A minibinder against the autoproteolytic subunit of DNA polymerase V

The target is the translesion error-prone DNA polymerase V autoproteolytic subunit from Bacteria, and the binder is a minibinder of 90 residues. The structures and binding outcomes described here were all computed; none was measured.

Target sequence: MYFKPSFETKIYIPFAFSTVCAGFPSPATDYIDKKIDLNDYIVKHPESTFYVRSQGDSMIGAGIHSGDILVVDRSLKVISGNIVVAILDGEFTVKRFLIRHHKIILAAENDSYENIFIKEGMDFEIWGVVTTVIHSV

Starting binder sequence: DDAEILYARIQIRTGRRSFRDLAEEARRENENFPEIDDFLREADEIDREYDENFGGNGPPPGNFDLLQRLARRVHRLQRALLEFLRRRRQ

A model of the two together, with the target as the first chain:
Amino acid sequence: MYFKPSFETKIYIPFAFSTVCAGFPSPATDYIDKKIDLNDYIVKHPESTFYVRSQGDSMIGAGIHSGDILVVDRSLKVISGNIVVAILDGEFTVKRFLIRHHKIILAAENDSYENIFIKEGMDFEIWGVVTTVIHSV
Amino acid sequence: DDAEILYARIQIRTGRRSFRDLAEEARRENENFPEIDDFLREADEIDREYDENFGGNGPPPGNFDLLQRLARRVHRLQRALLEFLRRRRQ
Repeated sequence: MYFKPSFETKIYIPFAFSTVCAGFPSPATDYIDKKIDLNDYIVKHPESTFYVRSQGDSMIGAGIHSGDILVVDRSLKVISGNIVVAILDGEFTVKRFLIRHHKIILAAENDSYENIFIKEGMDFEIWGVVTTVIHSV
Repeated sequence: DDAEILYARIQIRTGRRSFRDLAEEARRENENFPEIDDFLREADEIDREYDENFGGNGPPPGNFDLLQRLARRVHRLQRALLEFLRRRRQ
């Protein structure tokens, strides 16, 4: 249940030069400076990048909601603090990968879920590192 | 440190899986690229060396240097594959 980016068609959309302030209106200025194709902007490694749909609520504290699209790069070395797509006991899951106090932990970003401590011999693999969350409002 | 050894093993397993998935997909799309076979052959060599040294149920040998060398080799192999595929995409 994953998809690869397509680069057959480039779609360049205006990209604002200035940021907008949330909460209060800002004075209008000319902030259109250039155009970008979003695939070129978010996909650093096309040959190793995949789109995965998130399901469930274990990562809501990280801003990942059920139905979001995750951009996952499978060429990256996982480091502590990364959000990863992992395979645990044959099932895909999304967790934060942490190295703390000489332990390796898969943590949910939701207090209703317990941490999983990874130990030698567990059926555990990292599938890829989440680099971007695409959330529809 | 047991966490350092486990982390190194995780990095190797991650690289081995991602490399093989990407190489197999590339082969399905481009059956006329013999370089993919060379990449897969080197991956098989890495897998054999890893399994011979770290694949048992008992405690692994205390050869952390070998584990780190394998981790670097897996990363180099993956980067080479991705660079090869990038050039062919253009």

The first design carried the mutations A3V/P59A and was compared with the starting binder, which served as the reference. The A3V/P59A design was predicted to show stronger binding than the reference. Position 3 lies near the beginning of the binder's helix 1, where A3 had packed against the target's H102. V3 kept that contact and added K103 and I104. Valine is larger than alanine and still nonpolar, so it probably covered more of this patch, I104 in particular. Residue 59 is in a binder loop and had no steady contact with the target before or after the change. The two mutations were made together, so the gain cannot be assigned to V3 alone, though V3 is the one with visible new contacts. Both were carried forward into the new reference.

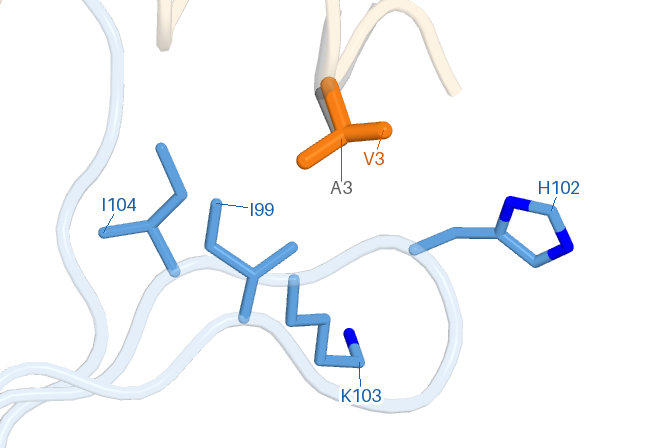
A3V in close-up, with the old side chain in gray, the new one in orange and the target's I99, H102, K103 and I104 in blue. In every panel, a dashed line is a polar contact in that particular model; the text follows the consensus of the predictions, so the two can differ.

The next design combined Q11N/L85A. Annotation for Q11N/L85A: probably a much worse binder than the reference. Q11, in helix 1, had packed against the target's K77, and its side chain had hydrogen-bonded to the backbone of V78. L85, in helix 3, had packed against the target's E47. With both changed, the prediction no longer settled on a reliable placement of the binder, so no new contacts can be read. Each replacement is shorter than the residue it replaced, and lost reach is a plausible cause. Which of the two mattered more is unknown. The reference kept Q11 and L85.

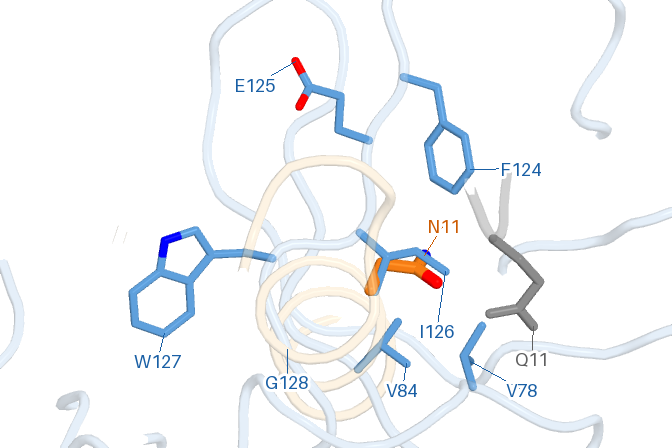
Q11N in close-up, laid onto the earlier design's pose, with target residues including V78, F124 and I126.

R9Y/L82R followed. Here R9Y/L82R lowered predicted binding by a large margin. In the reference, R9 of helix 1 packed against the target's E120 and formed a salt bridge with it, while L82 of helix 3 packed against the target's E47 and S48. The variant had no dependable modelled pose. Tyrosine cannot supply the positive charge that R9 offered to E120, and L82R put a charge where a nonpolar side chain had been. An arginine near E47 might look attractive on charge alone, but the prediction did not favor this pair. The reference stayed as it was.

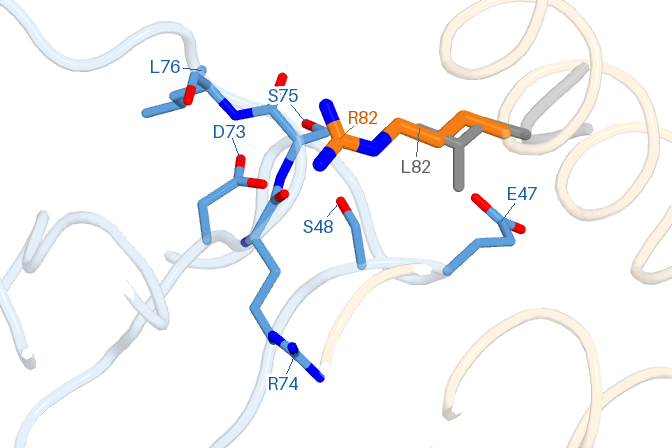
L82R in close-up, laid onto the earlier design's pose, with the target's E47, S48, D73, R74, S75 and L76.

In the I5F/Q11D design, both mutations were in helix 1. The I5F/Q11D design was predicted to show far weaker binding than the reference. I5 had made no steady contact with the target, so the contacts offer no reason for or against a phenylalanine there. Q11 again had its place beside K77, with its side chain hydrogen-bonded to the backbone of V78. Aspartate brings a negative charge near the positive K77, which might have seemed helpful, but it is also shorter than glutamine and may not have reached as well. The binder's position on the target could not be modelled with confidence, and the share of each mutation remains open. I5 and Q11 were retained.

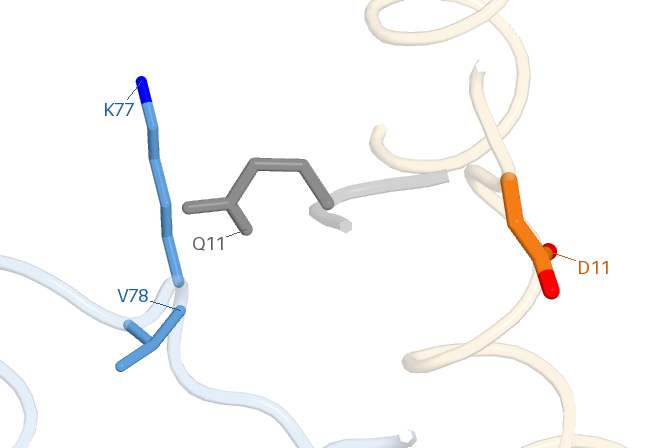
Q11D in close-up, laid onto the earlier design's pose, with the target's K77 and V78.

L6E/R9Y changed two more helix 1 positions. Annotation for L6E/R9Y: probably a much worse binder than the reference. L6 had packed against the target's I104, I118, K119 and E120, and R9 had held its salt bridge with E120. Glutamate puts a charged group beside two isoleucines and close to the like-charged E120, while R9Y removes the positive charge facing that same E120. Either change could plausibly hurt, but they were not tested apart, and the model gave no trustworthy pose from which to judge. Neither was kept.

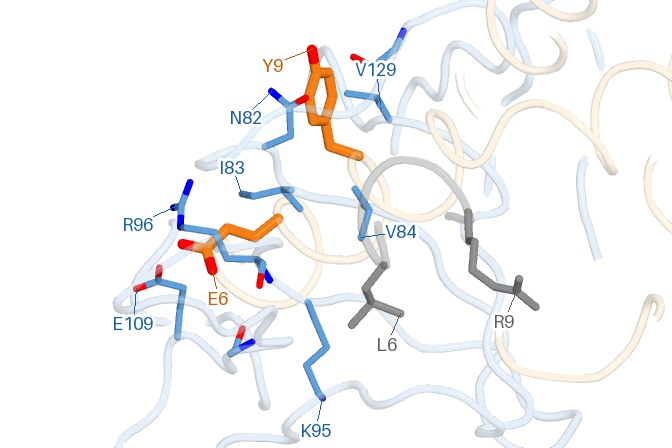
L6E and R9Y in close-up, laid onto the earlier design's pose, with target residues including K77, K95, R96 and E109.

Next, L6F/Y7R altered neighboring residues of helix 1. Here L6F/Y7R lowered predicted binding sharply. L6 had the same contacts as before. Y7 had packed against the target's K77, F97 and I99, with its side chain hydrogen-bonded to the backbone of V78. Arginine gives up the aromatic ring that faced F97 and I99, and it brings a positive charge toward K77, which is a likely source of trouble. L6F kept a nonpolar character but added bulk, and its own effect cannot be separated. No firm binding pose emerged, and L6 and Y7 remained in the reference.

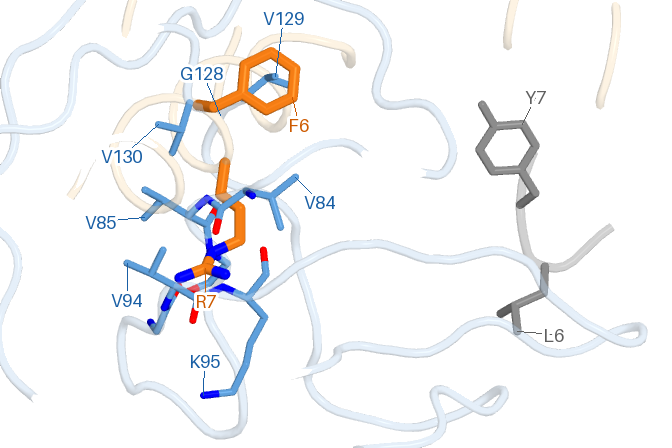
Y7R and L6F in close-up, laid onto the earlier design's pose, with target residues including V84, V94, K95 and V129.

The following design carried L22F/E29R. The L22F/E29R design was predicted to show stronger binding than the reference. L22, farther along helix 1, had packed against the target's S48 and F50, and F22 packed against the same two residues. Phenylalanine is larger and aromatic, so it may have made a fuller contact with F50. Residue 29 had no steady contact either before or after, so the contacts do not show what R29 contributed. The design ranked higher even though R17 no longer packed against I87 and S18 lost its side-chain hydrogen bond to the backbone of R74 along with its packing there. Both mutations were carried forward, and the reference now held V3, A59, F22 and R29.

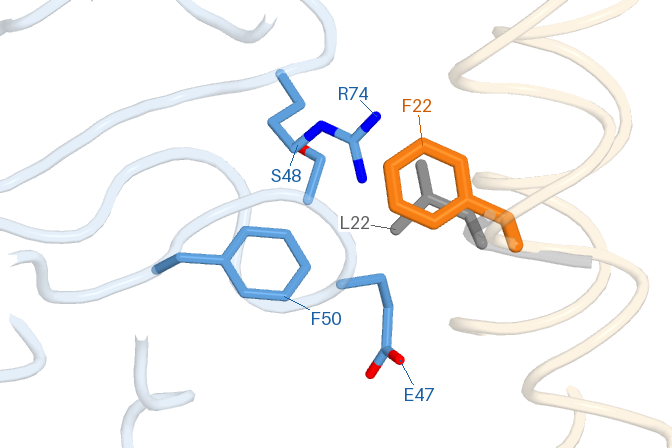
L22F in close-up, with the target's E47, S48, F50 and R74.

A8N/S18A was tried on this new reference. Annotation for A8N/S18A: probably a neutral change. A8, in helix 1, had no steady contact with the target, and neither did N8. S18, also in helix 1, had only a marginal contact with the target's R74, and A18 was much the same. With so little touching the target at either position, there was little to gain or lose. The reference was left unchanged.

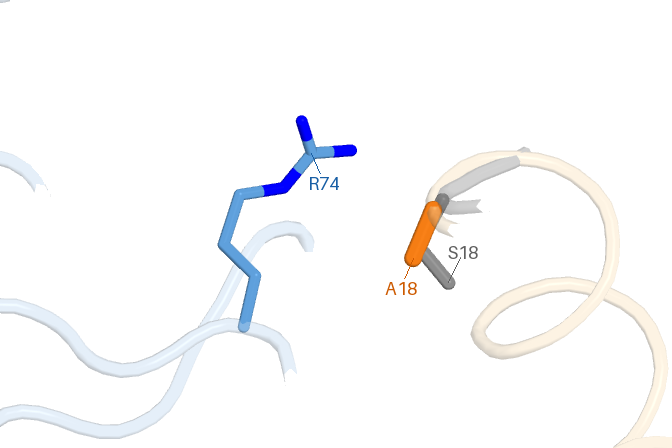
S18A in close-up, with the target's R74.

S18A appeared again in R9Q/S18A. Here R9Q/S18A kept predicted binding about steady. R9 had packed against the target's E120 and formed a salt bridge with it, whereas Q9 made only slight contact. Q78, in helix 3, also stopped packing against the target's S75. Glutamine is polar but uncharged, so the salt bridge was gone, yet the predicted cost was negligible. That suggests the R9 to E120 pairing was not essential in this setting. The reference kept R9 and S18.

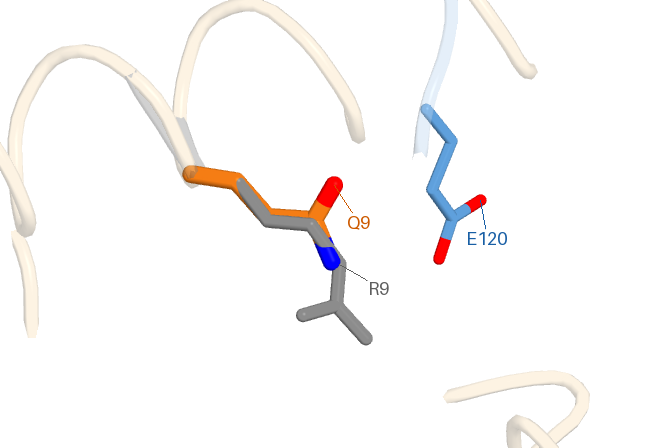
R9Q in close-up, with the target's E120.

Q11R/E25I came next, with both positions in helix 1. The Q11R/E25I design was predicted to show far weaker binding than the reference. Q11 packed against the target's K77 and hydrogen-bonded to it, while E25 came only lightly near K4. Arginine sets a positive charge against the positive K77, and isoleucine removes the negative charge near K4. The first of these looks the likelier problem, since Q11 had the more substantial contact, but the pair leaves that unproven. The modelled complex was not reliable enough to show new contacts, and the mutations were dropped.

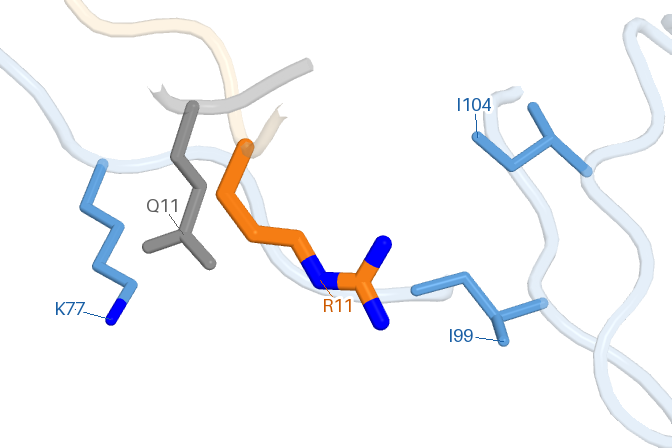
Q11R in close-up, with the target's K77, I99 and I104.

R13Y/Q78E joined a helix 1 mutation to one in helix 3. Annotation for R13Y/Q78E: probably a much worse binder than the reference. R13 had packed against the target's E125. Q78 had packed against S75, with its side chain hydrogen-bonded to the backbone of R74. Tyrosine lacks the positive charge that suits E125, which may have counted against it. Glutamate might be expected to sit well near R74, but no such benefit appeared, and the binding pose was left unsettled. R13 and Q78 stayed.

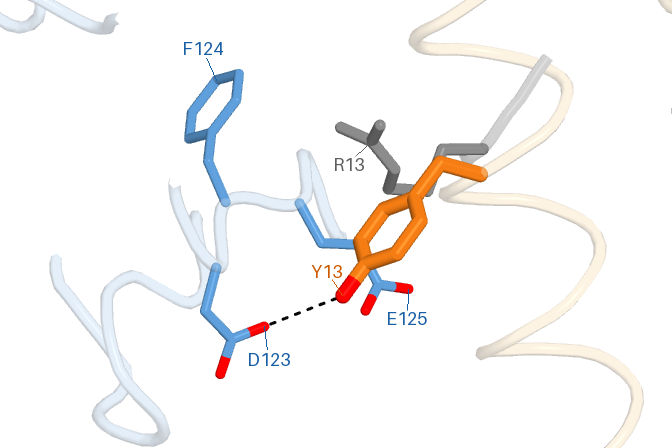
R13Y in close-up, with the target's D123, F124 and E125.

R13Y returned with a different partner in R13Y/S18R. Here R13Y/S18R lowered predicted binding by a large margin. R13Y again took a positive charge away from E125. S18R placed a positive charge close to the target's R74, where S18 had made only slight contact, and repulsion between like charges is a reasonable suspicion. Once more there was no pose to trust. R13Y had now done badly beside two different partners, which strengthens the case against it without isolating it.

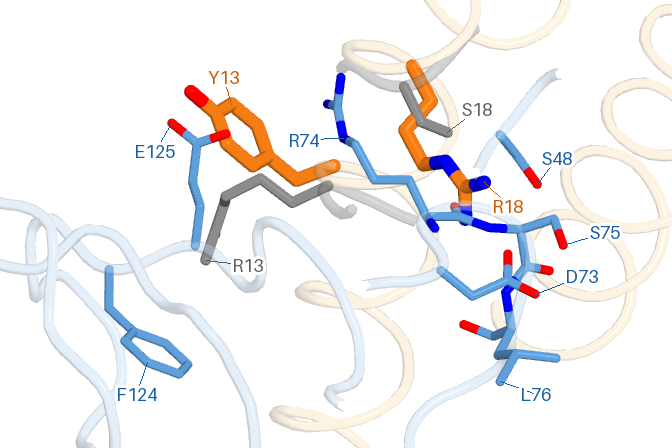
R13Y and S18R in close-up, laid onto the earlier design's pose, with target residues including R74, F124 and E125.

The I10D/E25D design changed two helix 1 residues. The I10D/E25D design was predicted to show far weaker binding than the reference. I10 had packed against the target's I104 and F124, both nonpolar. Aspartate is small and charged, a poor match for such neighbors, and this is the probable reason for the drop. E25D kept the negative charge of a residue that only grazed K4, so it seems the less likely cause, although it was not tested alone. The model could not place this binder securely, and I10 and E25 were kept.

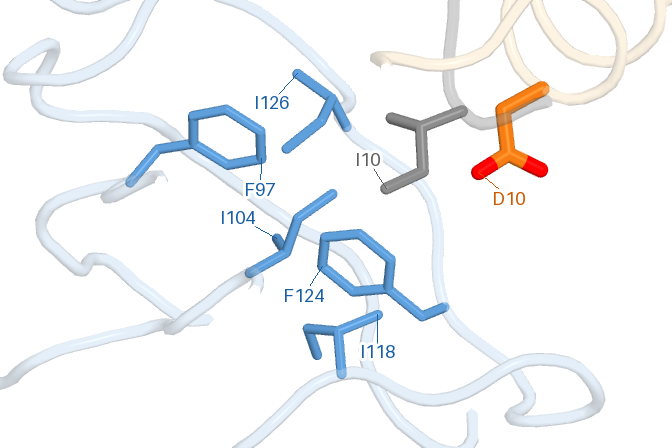
I10D in close-up, laid onto the earlier design's pose, with the target's F97, I104, I118, F124 and I126.

R13K/Q78F revisited two positions. Annotation for R13K/Q78F: probably a much worse binder than the reference. This time the contacts could be read, and many looked favorable. K13 packed against E125, formed a salt bridge with it, and hydrogen-bonded through its side chain to the backbone of F124. F78 packed against R74 and S75, but phenylalanine could not replace the side-chain hydrogen bond from Q78 to the backbone of R74. That loss may have contributed. Elsewhere, S18 regained its hydrogen bond to the backbone of R74, F22 added packing against E47, and L82 lost its contact with S75. These changes do not fully explain so large a drop.

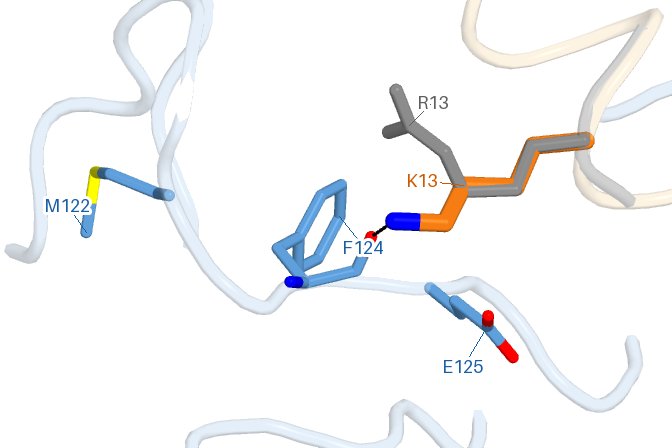
R13K in close-up, with the target's M122, F124 and E125.

D1H/S18E was tried next. Here D1H/S18E lowered predicted binding sharply. D1, in the loop before helix 1, had hydrogen-bonded to the target's H102, and H1 made no steady contact. E18 packed against R74, a pairing of opposite charges that should in principle be favorable, but D21 of the binder stopped packing against that same R74. The lost bond to H102 may be part of the cause. The contacts do not account for the full size of the drop, and the reference kept D1 and S18.

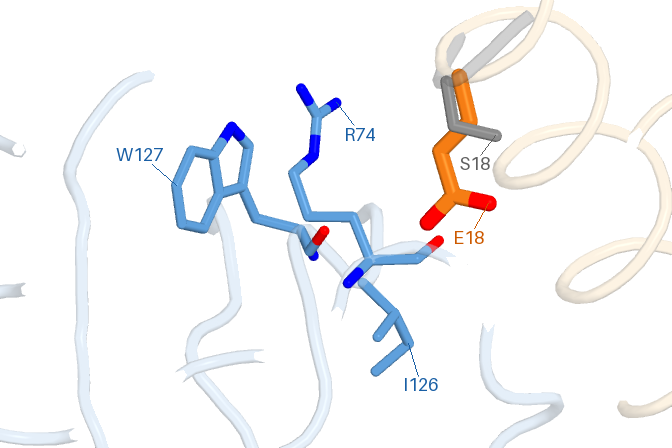
S18E in close-up, with the target's R74, I126 and W127.

F22L/G58D put the original leucine back at position 22. The F22L/G58D design was predicted to show weaker binding than the reference, by a plain margin rather than a drastic one. L22 still packed against S48 and F50, the residues F22 had touched. S18 regained its packing and hydrogen bond at R74, and L85 again packed against E47, yet the prediction was worse. The smaller, non-aromatic side chain next to F50 may be the reason. G58D lies in a loop without steady target contact, so its part is unclear. Neither mutation was adopted.

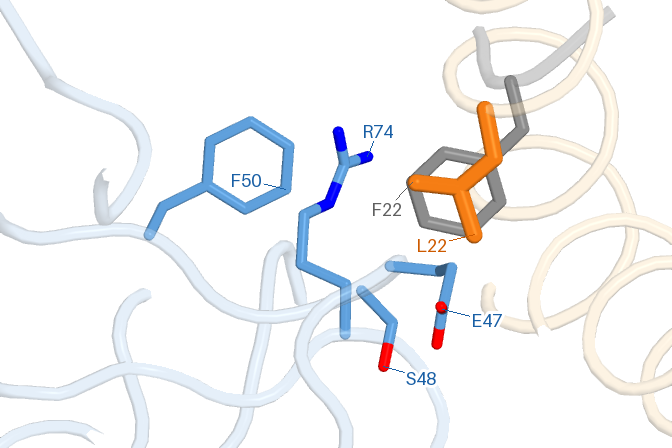
F22L in close-up, with the target's E47, S48, F50 and R74.

The best design overall was therefore the reference carrying A3V, P59A, L22F and E29R, which was predicted to bind far better than the starting binder.

Final binder sequence: DDVEILYARIQIRTGRRSFRDFAEEARRRNENFPEIDDFLREADEIDREYDENFGGNGAPPGNFDLLQRLARRVHRLQRALLEFLRRRRQ

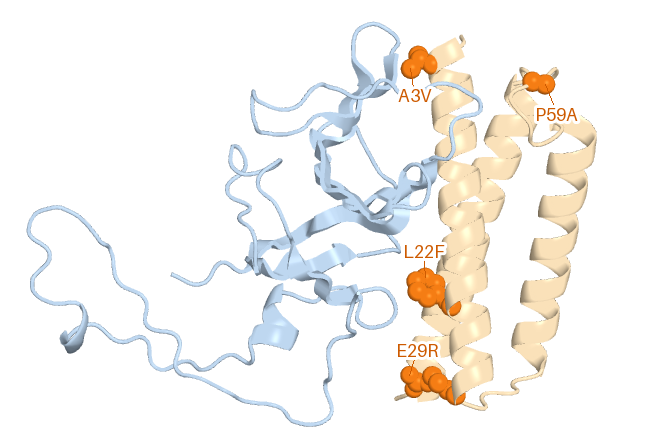
The whole final complex, with the target in pale blue, the binder in pale orange and the side chains that differ from the start shown as orange spheres.

The predictions favor a binder that lays helix 1 across the target, with helix 3 adding support at one end. The nonpolar surface around I104, I118 and F124 was met by V3, L6 and I10. These positions call for nonpolar side chains, and the designs that put a charge at 6 or 10 fared badly, though always with a second mutation present. Y7 suits F97 and I99 as an aromatic residue, and an arginine there is best avoided. Near F50, phenylalanine at 22 came out ahead of leucine in both directions of exchange, each time with a partner mutation that made no steady contact.

Polar positions seem to need a close fit as well as the right charge. Q11, beside K77 and V78, did poorly as asparagine, aspartate or arginine, so glutamine is the safest choice. R13 faces E125, and neither tyrosine nor lysine succeeded in the combinations tried. Q78 is best left alone, since both glutamate and phenylalanine appeared only in designs predicted to be much weaker. D1, which bonds to H102, also looks worth keeping, on the evidence of a single paired test.

Other positions allow more freedom. Alanine was tolerated at 18, while arginine and glutamate there appeared only in poor designs. R9 could become glutamine at little predicted cost, but tyrosine at that position came only with failures. In helix 3, the predictions give no support for trimming L85 or charging L82, although neither was tested alone. Overall, they favor filling the nonpolar patches, keeping the well-placed polar residues, and not assuming that a matching charge or an extra contact will improve predicted binding.